# Minibinder design against bacterial small ribosomal subunit protein uS5

Target, uS5: MRKRFNRREKPEFEQKLVDVARVVRIVAGGRRFRFRATVVIGNQKGKVGAGIGKAGDVSSAITKAVTLAKKKMITVPIVDDTIPHEIKVKYRGAQVFLKPARKGTGIIAGGAVRAVVELAGIRNILSKIQGSSNKPNNVQATIKALELLQTKEQIYQRRGKMVKKKDDSKSEAGQVEKKLAEKSK

Starting 64-residue binder: DDEFFEMLKSMPPEPARLLFEWVVERLIERGRRREAERLFERFARESPPENYEAYREAFRKVLQ

Predicted complex (target, then binder):
Amino acid sequence: MRKRFNRREKPEFEQKLVDVARVVRIVAGGRRFRFRATVVIGNQKGKVGAGIGKAGDVSSAITKAVTLAKKKMITVPIVDDTIPHEIKVKYRGAQVFLKPARKGTGIIAGGAVRAVVELAGIRNILSKIQGSSNKPNNVQATIKALELLQTKEQIYQRRGKMVKKKDDSKSEAGQVEKKLAEKSK
Amino acid sequence: DDEFFEMLKSMPPEPARLLFEWVVERLIERGRRREAERLFERFARESPPENYEAYREAFRKVLQ
């Protein structure tokens, strides 16, 4: 009956390398070249993260980026396969505008934004990149935008009401009402 | 390139797959499908067998 942990069957997270660049670092001994990797990780069910890693070789940079992305996972409030409201965010020189879209629209996004929203599990969205086309910054701006999306739970908390993350009583009460109505027929 | 494949062969499977996928996507976006196919063939020939499933899926996805 004993089961081993099934790392390859349970989706940990899908991963996508968005960008690799060689960067110059000036240190006391002169110039050194580093690699910068930008990775997005997500479960396509509302959880997504991004990381930027720098290292002396590409392999180490990618590994660092993956590790950071796993530590910085956020939960995105996906409603009807899209986001709940439009939002515009600035991160350094990057400006990202996200807008909800109807079913069937698909993902209208440039590559960096597309990677984030796809791995988050958003199926319909409109987006626009304004300002810098820097891919690491556009990834981070998109993550920040998704993180700032408000749910009704966050609205209730701001109003000072007690809000249950799970609506057990409401859901159960609604089902009882429906069942009673069916029986009276 | 030879330098690229030497780098991939020295990498752990996960970062190698991510980098390979990224490069193949760049080639397809530039209309260089034939070059992407040659790169895939060489990667398959020279990679450890444990990479087959991961990069076969990546290659098929990008070539769509």
């Amino acid at each position: 009956m004993r089961k081993r942990f099934n790392r390859r069957e349970k989706p940990e997270f899908e991963q996508k390398l968005v960008d690799v660049a060689r960067v110059v670092r000036i240190v006391a001994g002169g110039r050194r070249f580093r690699f910068r990797a930008t990775v997005v990780i997500g479960n396509q069910k509302g959880k997504v993260g991004a990381g930027i890693g720098k290292a002396g070789d590409v392999s180490s940079a990618i590994t660092k980026a993956v590790t950071l992305a796993k530590k910085k996972m956020i939960t995105v409030p996906i409603v009807d396969d899209t986001i709940p409201h439009e939002i515009k965010v600035k991160y350094r020189g990057a400006q990202v505008f996200l807008k909800p879209a109807r079913k069937g629209t698909g993902i209208i996004a440039g590559g960096a934004v597309r990677a984030v929203v796809e791995l988050a599990g958003i199926r319909n969205i409109l987006s626009k990149i304004q300002g810098s086309s820097n891919k690491p910054n556009n990834v981070q701006a998109t993550i920040k935008a998704l993180e700032l999306l408000q749910t009704k739970e966050q609205i209730y908390q701001r109003r000072g009401k007690m809000v249950k993350k799970k609506d057990d009583s409401k859901s159960e009460a609604g089902q009882v009402e429906k069942k009673l109505a069916e029986k009276s027929k | 390139d030879d330098e690229f494949f030497e780098m991939l062969k020295s990498m752990p499977p996960e970062p190698a797959r991510l980098l390979f996928e990224w490069v193949v996507e760049r080639l397809i976006e530039r209309g260089r499908r034939r070059e992407a196919e040659r790169l895939f063939e060489r990667f398959a020939r020279e990679s450890p067998p444990e990479n087959y499933e991961a990069y076969r899926e990546a290659f098929r996805k990008v070539l769509q």

The structures here are computed models, so every effect on binding is a prediction and not a measurement.

Design 1. M7K/P15G ranked far worse than the starting binder. The binder's M7, in helix 1, had made no lasting contact, while its P15, in helix 2, had rested against target I62. The variant could not be placed reliably on the target. Glycine removes a nonpolar ring and loosens the backbone, a plausible cost, though M7K may have contributed.

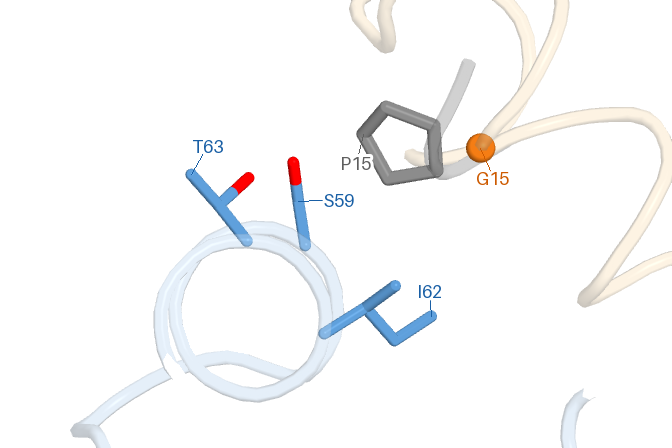
P15G near target S59, I62 and T63, with the old side chain in gray, the new one in orange and target residues in blue. These views use one predicted model apiece and draw its polar contacts as dashes; the description keeps to bonds found in a majority of the models.

Design 2. E14P/P15Q was a predicted loss. The binder's E14, in helix 2, had hydrogen-bonded to target Q15, which proline could not do. Glutamine at position 15 still met target I62 and added a hydrogen bond to target T63, but the pair was rejected despite that bond.

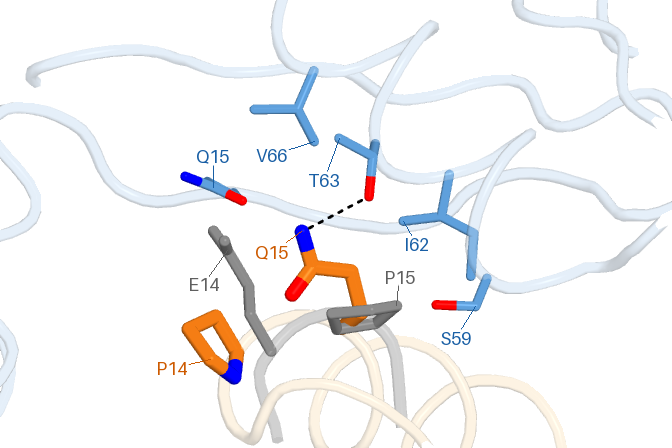
E14P/P15Q with target Q15, S59, I62, T63 and V66.

Design 3. L19M/E21G was computed to be strongly unfavorable. In binder helix 2, L19 had sat against the nonpolar target residues L17 and V58, and E21 had only grazed target Q15. No dependable binding mode emerged. Methionine may fit less well than leucine, glycine may weaken the helix, or both.

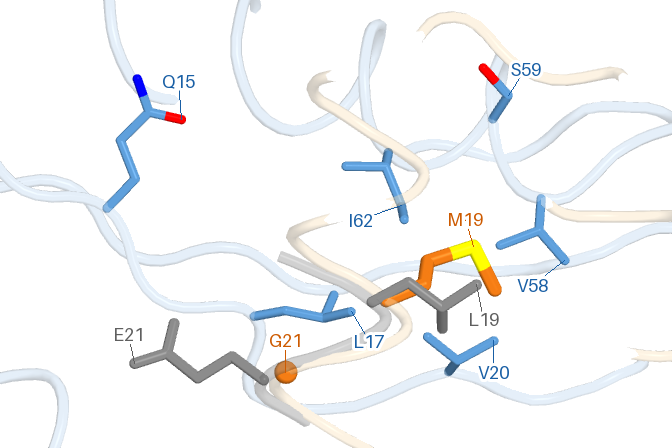
L19M/E21G overlaid on the earlier pose, near target Q15, L17, V58 and I62.

Design 4. P12V/E14V ranked worse. Binder loop position 12 brushed target S59 as either proline or valine. At position 14, valine reduced the hydrogen bond with target Q15 to a faint touch. Designs 2 and 4 shared the loss of that bond, suggesting it had some value, though each also replaced a proline.

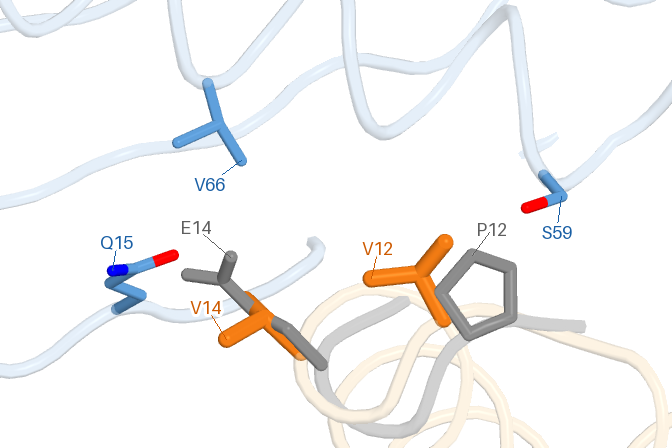
P12V/E14V with target Q15, S59 and V66.

Design 5. F4Y/F43L gave a predicted gain and became the working design. Neither binder position 4, in a loop, nor 43, in helix 3, held a target contact before or after. The binder's loop residue M11 newly reached target V58, so the edits may have shifted the binder slightly. The contacts did not show which edit mattered.

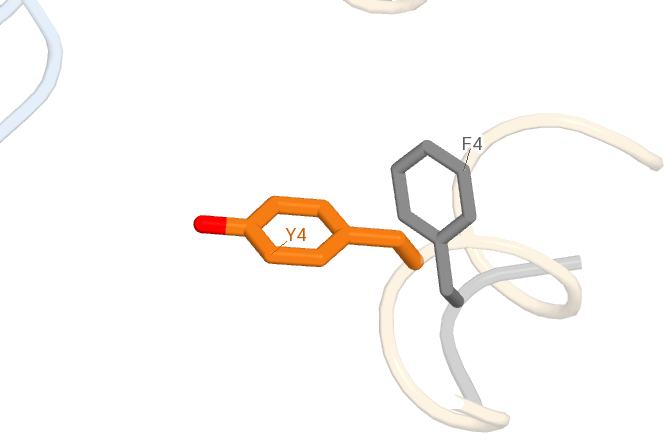
F4Y, with no target residue near enough to be drawn.

Design 6. L18F/E57Q was expected to hurt badly relative to the new working design. The binder's L18, in helix 2, had nestled against target Q15, K16 and I62, whereas phenylalanine kept Q15 and I62 but lost K16. Binder position 57, in helix 4, stayed off the target. A poor fit for the rigid aromatic ring was the likelier cause.

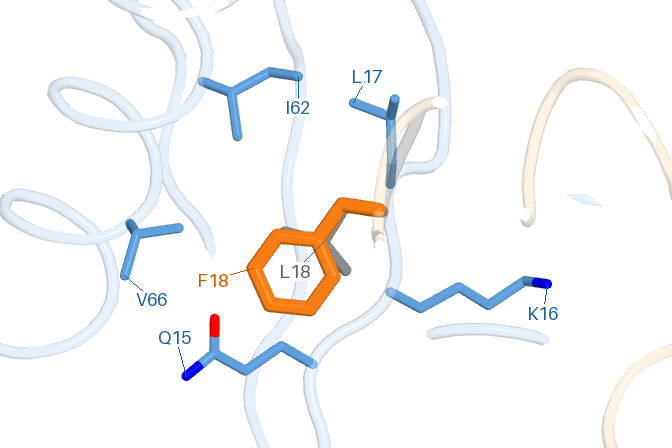
L18F with target Q15, K16, L17, I62 and V66.

Design 7. R17L/L18F also ranked far worse. The binder's R17, in helix 2, had only skimmed target Q15, while L18 had been well seated beside it. This time the modeled placement was uncertain. A second large loss with phenylalanine strengthened the suspicion that position 18 needs leucine's shape.

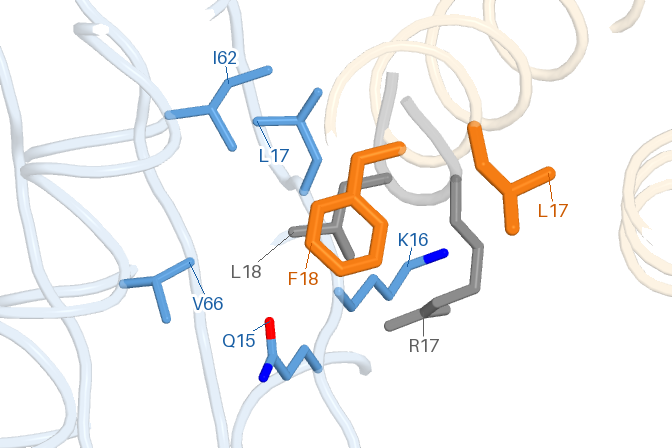
R17L/L18F with target Q15, K16, L17, I62 and V66.

Design 8. M11N/P15M was predicted to be very harmful. The binder's M11 had lain against target V58 and S59, and its P15 against target I62, but the variant found no convincing position. Asparagine is shorter and more polar than methionine, and methionine lacks proline's compact rigidity, so either edit could have disturbed the fit along this target helix.

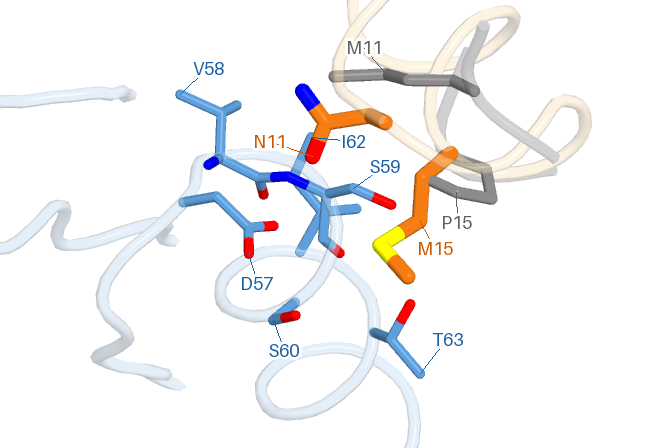
M11N/P15M overlaid on the earlier pose, near target V58, S59, I62 and T63.

Design 9. P15N/W22E brought a large predicted loss. The binder's W22, in helix 2, had covered the target strand at L17, D19 and V20 and hydrogen-bonded to the backbone of target V18. The variant had no reliable docking. Glutamate offers neither the broad ring nor its hydrogen-bond donor, and could repel target D19. Asparagine also replaced the proline that had met target I62.

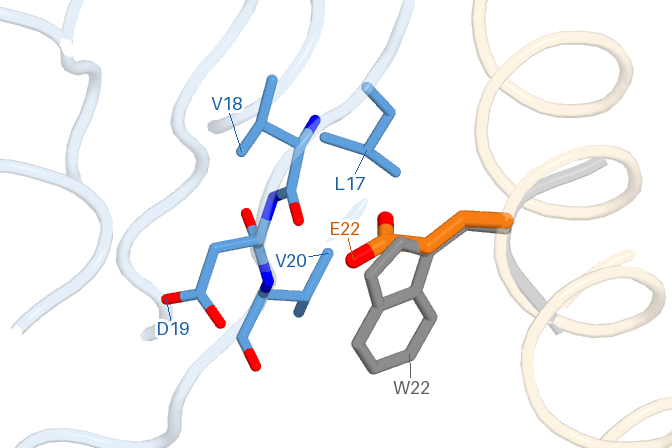
W22E overlaid on the earlier pose, with target L17, V18, D19 and V20.

Design 10. L18W/W22L ranked much worse. Tryptophan at binder position 18 contacted target Q15, L17 and I62 but missed K16. Leucine at 22 still lay along the target strand, without the backbone hydrogen bond. The binder's R26 gained a salt bridge to target D19, while its P15 left target I62. Excess bulk at 18 and the missing donor at 22 were both plausible costs.

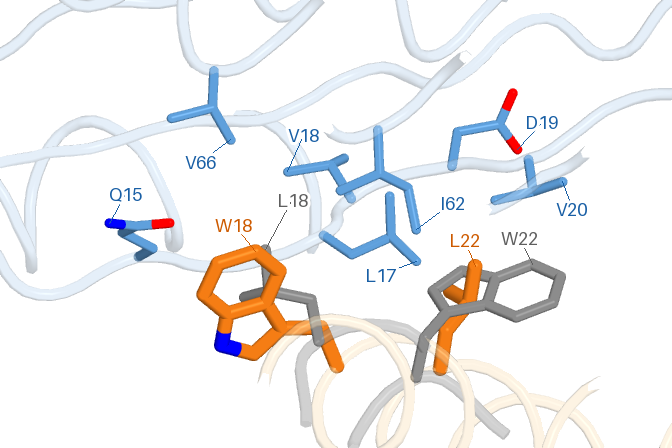
L18W/W22L with target Q15, L17, V18, D19, V20 and I62.

Design 11. W22Y/E57D was predicted to be harmless but no better, and was not kept. Tyrosine at binder position 22 covered target L17 through V20 and hydrogen-bonded to the backbone of V20 instead of V18. Binder position 57 remained out of contact. Another aromatic ring carrying a donor could apparently stand in for tryptophan.

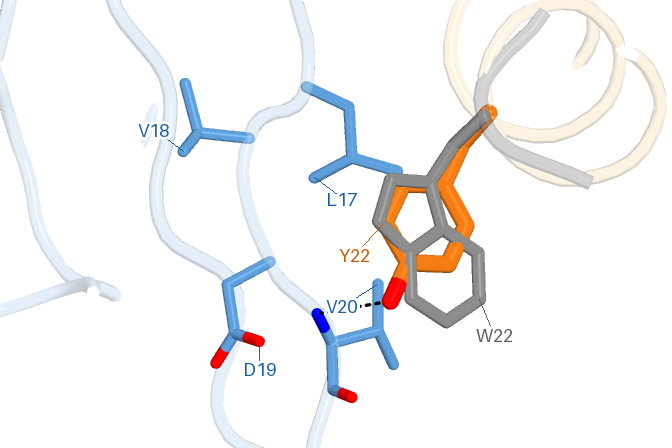
W22Y with target L17, V18, D19 and V20.

Design 12. R17A/L18D was computed to be highly unfavorable. The binder's R17 had been marginal at target Q15, but L18 had fitted against target Q15, K16 and I62. The variant could not be positioned with confidence. A short, charged aspartate beside the nonpolar I62 was the more likely problem.

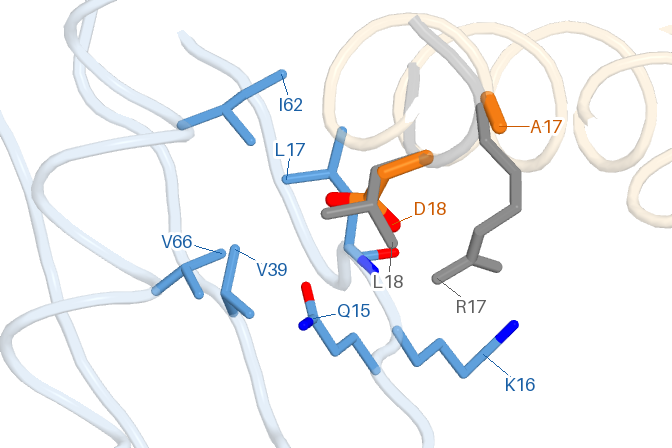
R17A/L18D overlaid on the earlier pose, near target Q15, K16, L17 and I62.

Design 13. M7D/E57D ranked better and became the working design, retaining F4Y/F43L. The binder's M7 had by then come to touch target F35 and V58, and aspartate kept only V58. The binder's L19 gained target I62, its M11 lost target V58, and position 57 again made no contact. These shifts did not clearly explain the gain. E57D had appeared in the neutral design 11, which hinted at M7D without isolating it.

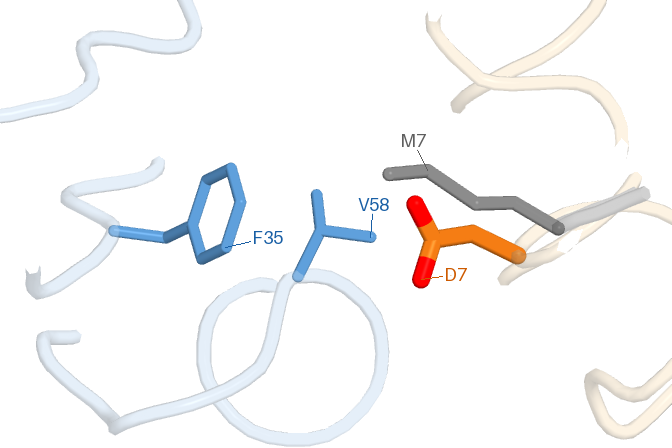
M7D with target F35 and V58.

Design 14. L19I/W22Y was a large predicted loss against that working design. The binder's L19 had bridged target L17, V58 and I62, with W22 on the adjoining strand surface, but the variant had no trustworthy placement. Since tyrosine was tolerated in design 11, albeit in a different background, suspicion fell on isoleucine, which branches nearer the backbone and suits helices less well.

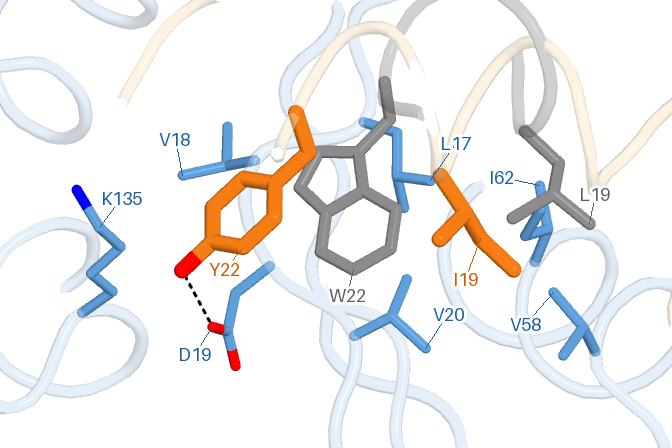
L19I/W22Y with target L17, V18, D19, V20, V58 and I62.

Design 15. P12V/L18E ranked far worse. The binder's P12 had only brushed target S59, whereas L18 had engaged target Q15, K16 and I62. The modeled binding position became unreliable. Although glutamate might in principle pair with K16, losing leucine's nonpolar fit probably mattered more. P12V, also present in design 4, may have added to the loss.

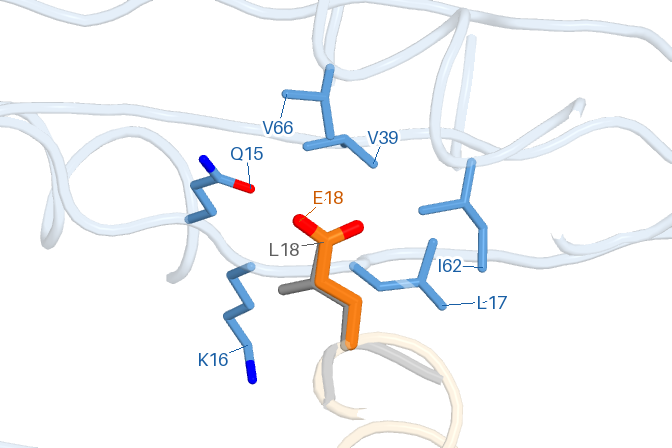
L18E overlaid on the earlier pose, near target Q15, K16, L17 and I62.

Design 16. R17H/E25Y was expected to hurt. The binder's E25, in helix 2, had formed a salt bridge with target K16, and the uncharged tyrosine made no lasting contact. Histidine at 17 gave up a slight touch on target Q15, while the binder's M11 regained target V58. The lost charge pair was the most evident explanation.

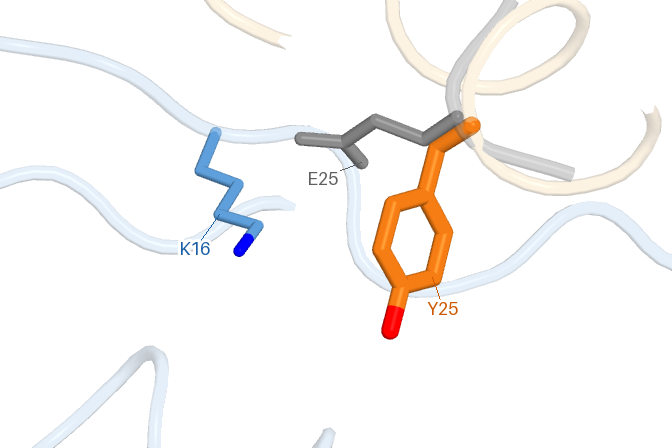
E25Y with target K16.

Design 13 was the best overall. It carried F4Y/M7D/F43L/E57D, ranked far better than the start and had a confidently predicted interface.

Final binder: DDEYFEDLKSMPPEPARLLFEWVVERLIERGRRREAERLFERLARESPPENYEAYRDAFRKVLQ

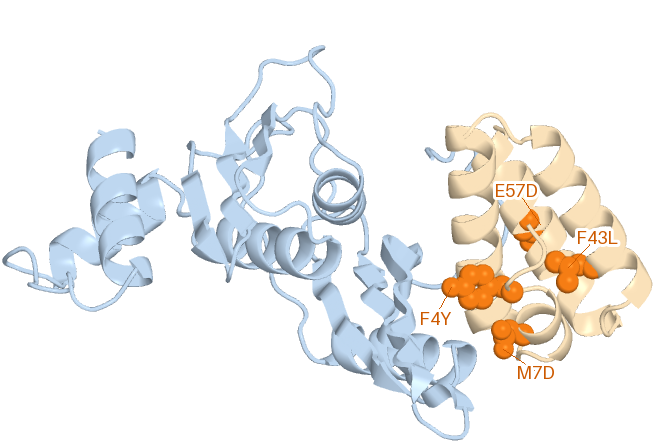
The final complex, with the target in pale blue, the binder in pale orange and side chains that differ from the start as orange spheres.

The predictions favor a binder whose helix 2 spans the target strand from Q15 to V20 and the target helix bearing V58 and I62. They favor leucine at binder position 18, against target Q15, K16 and I62, and at 19, against target L17, V58 and I62. Position 22 appears to need an aromatic ring that can donate a hydrogen bond to the strand's backbone, as tryptophan or tyrosine does. Proline at 15, against target I62, and glutamate at 25, paired with target K16, look worth keeping.

Around that core, the final model set the binder's Y4 and D7 against target V58 and its M11 against target S59. Binder E3 formed a salt bridge with target R22, and binder K61 with target E14. The early hydrogen bond from binder E14 to target Q15 was not among the final contacts. Both gains came from edits outside helix 2, making the periphery the more promising place to vary.

The predictions argue against aromatic or acidic residues at binder position 18, even conservative swaps at 19, leucine or glutamate at 22, and replacing P15. Because every edit came paired with another, each of these preferences remains an inference.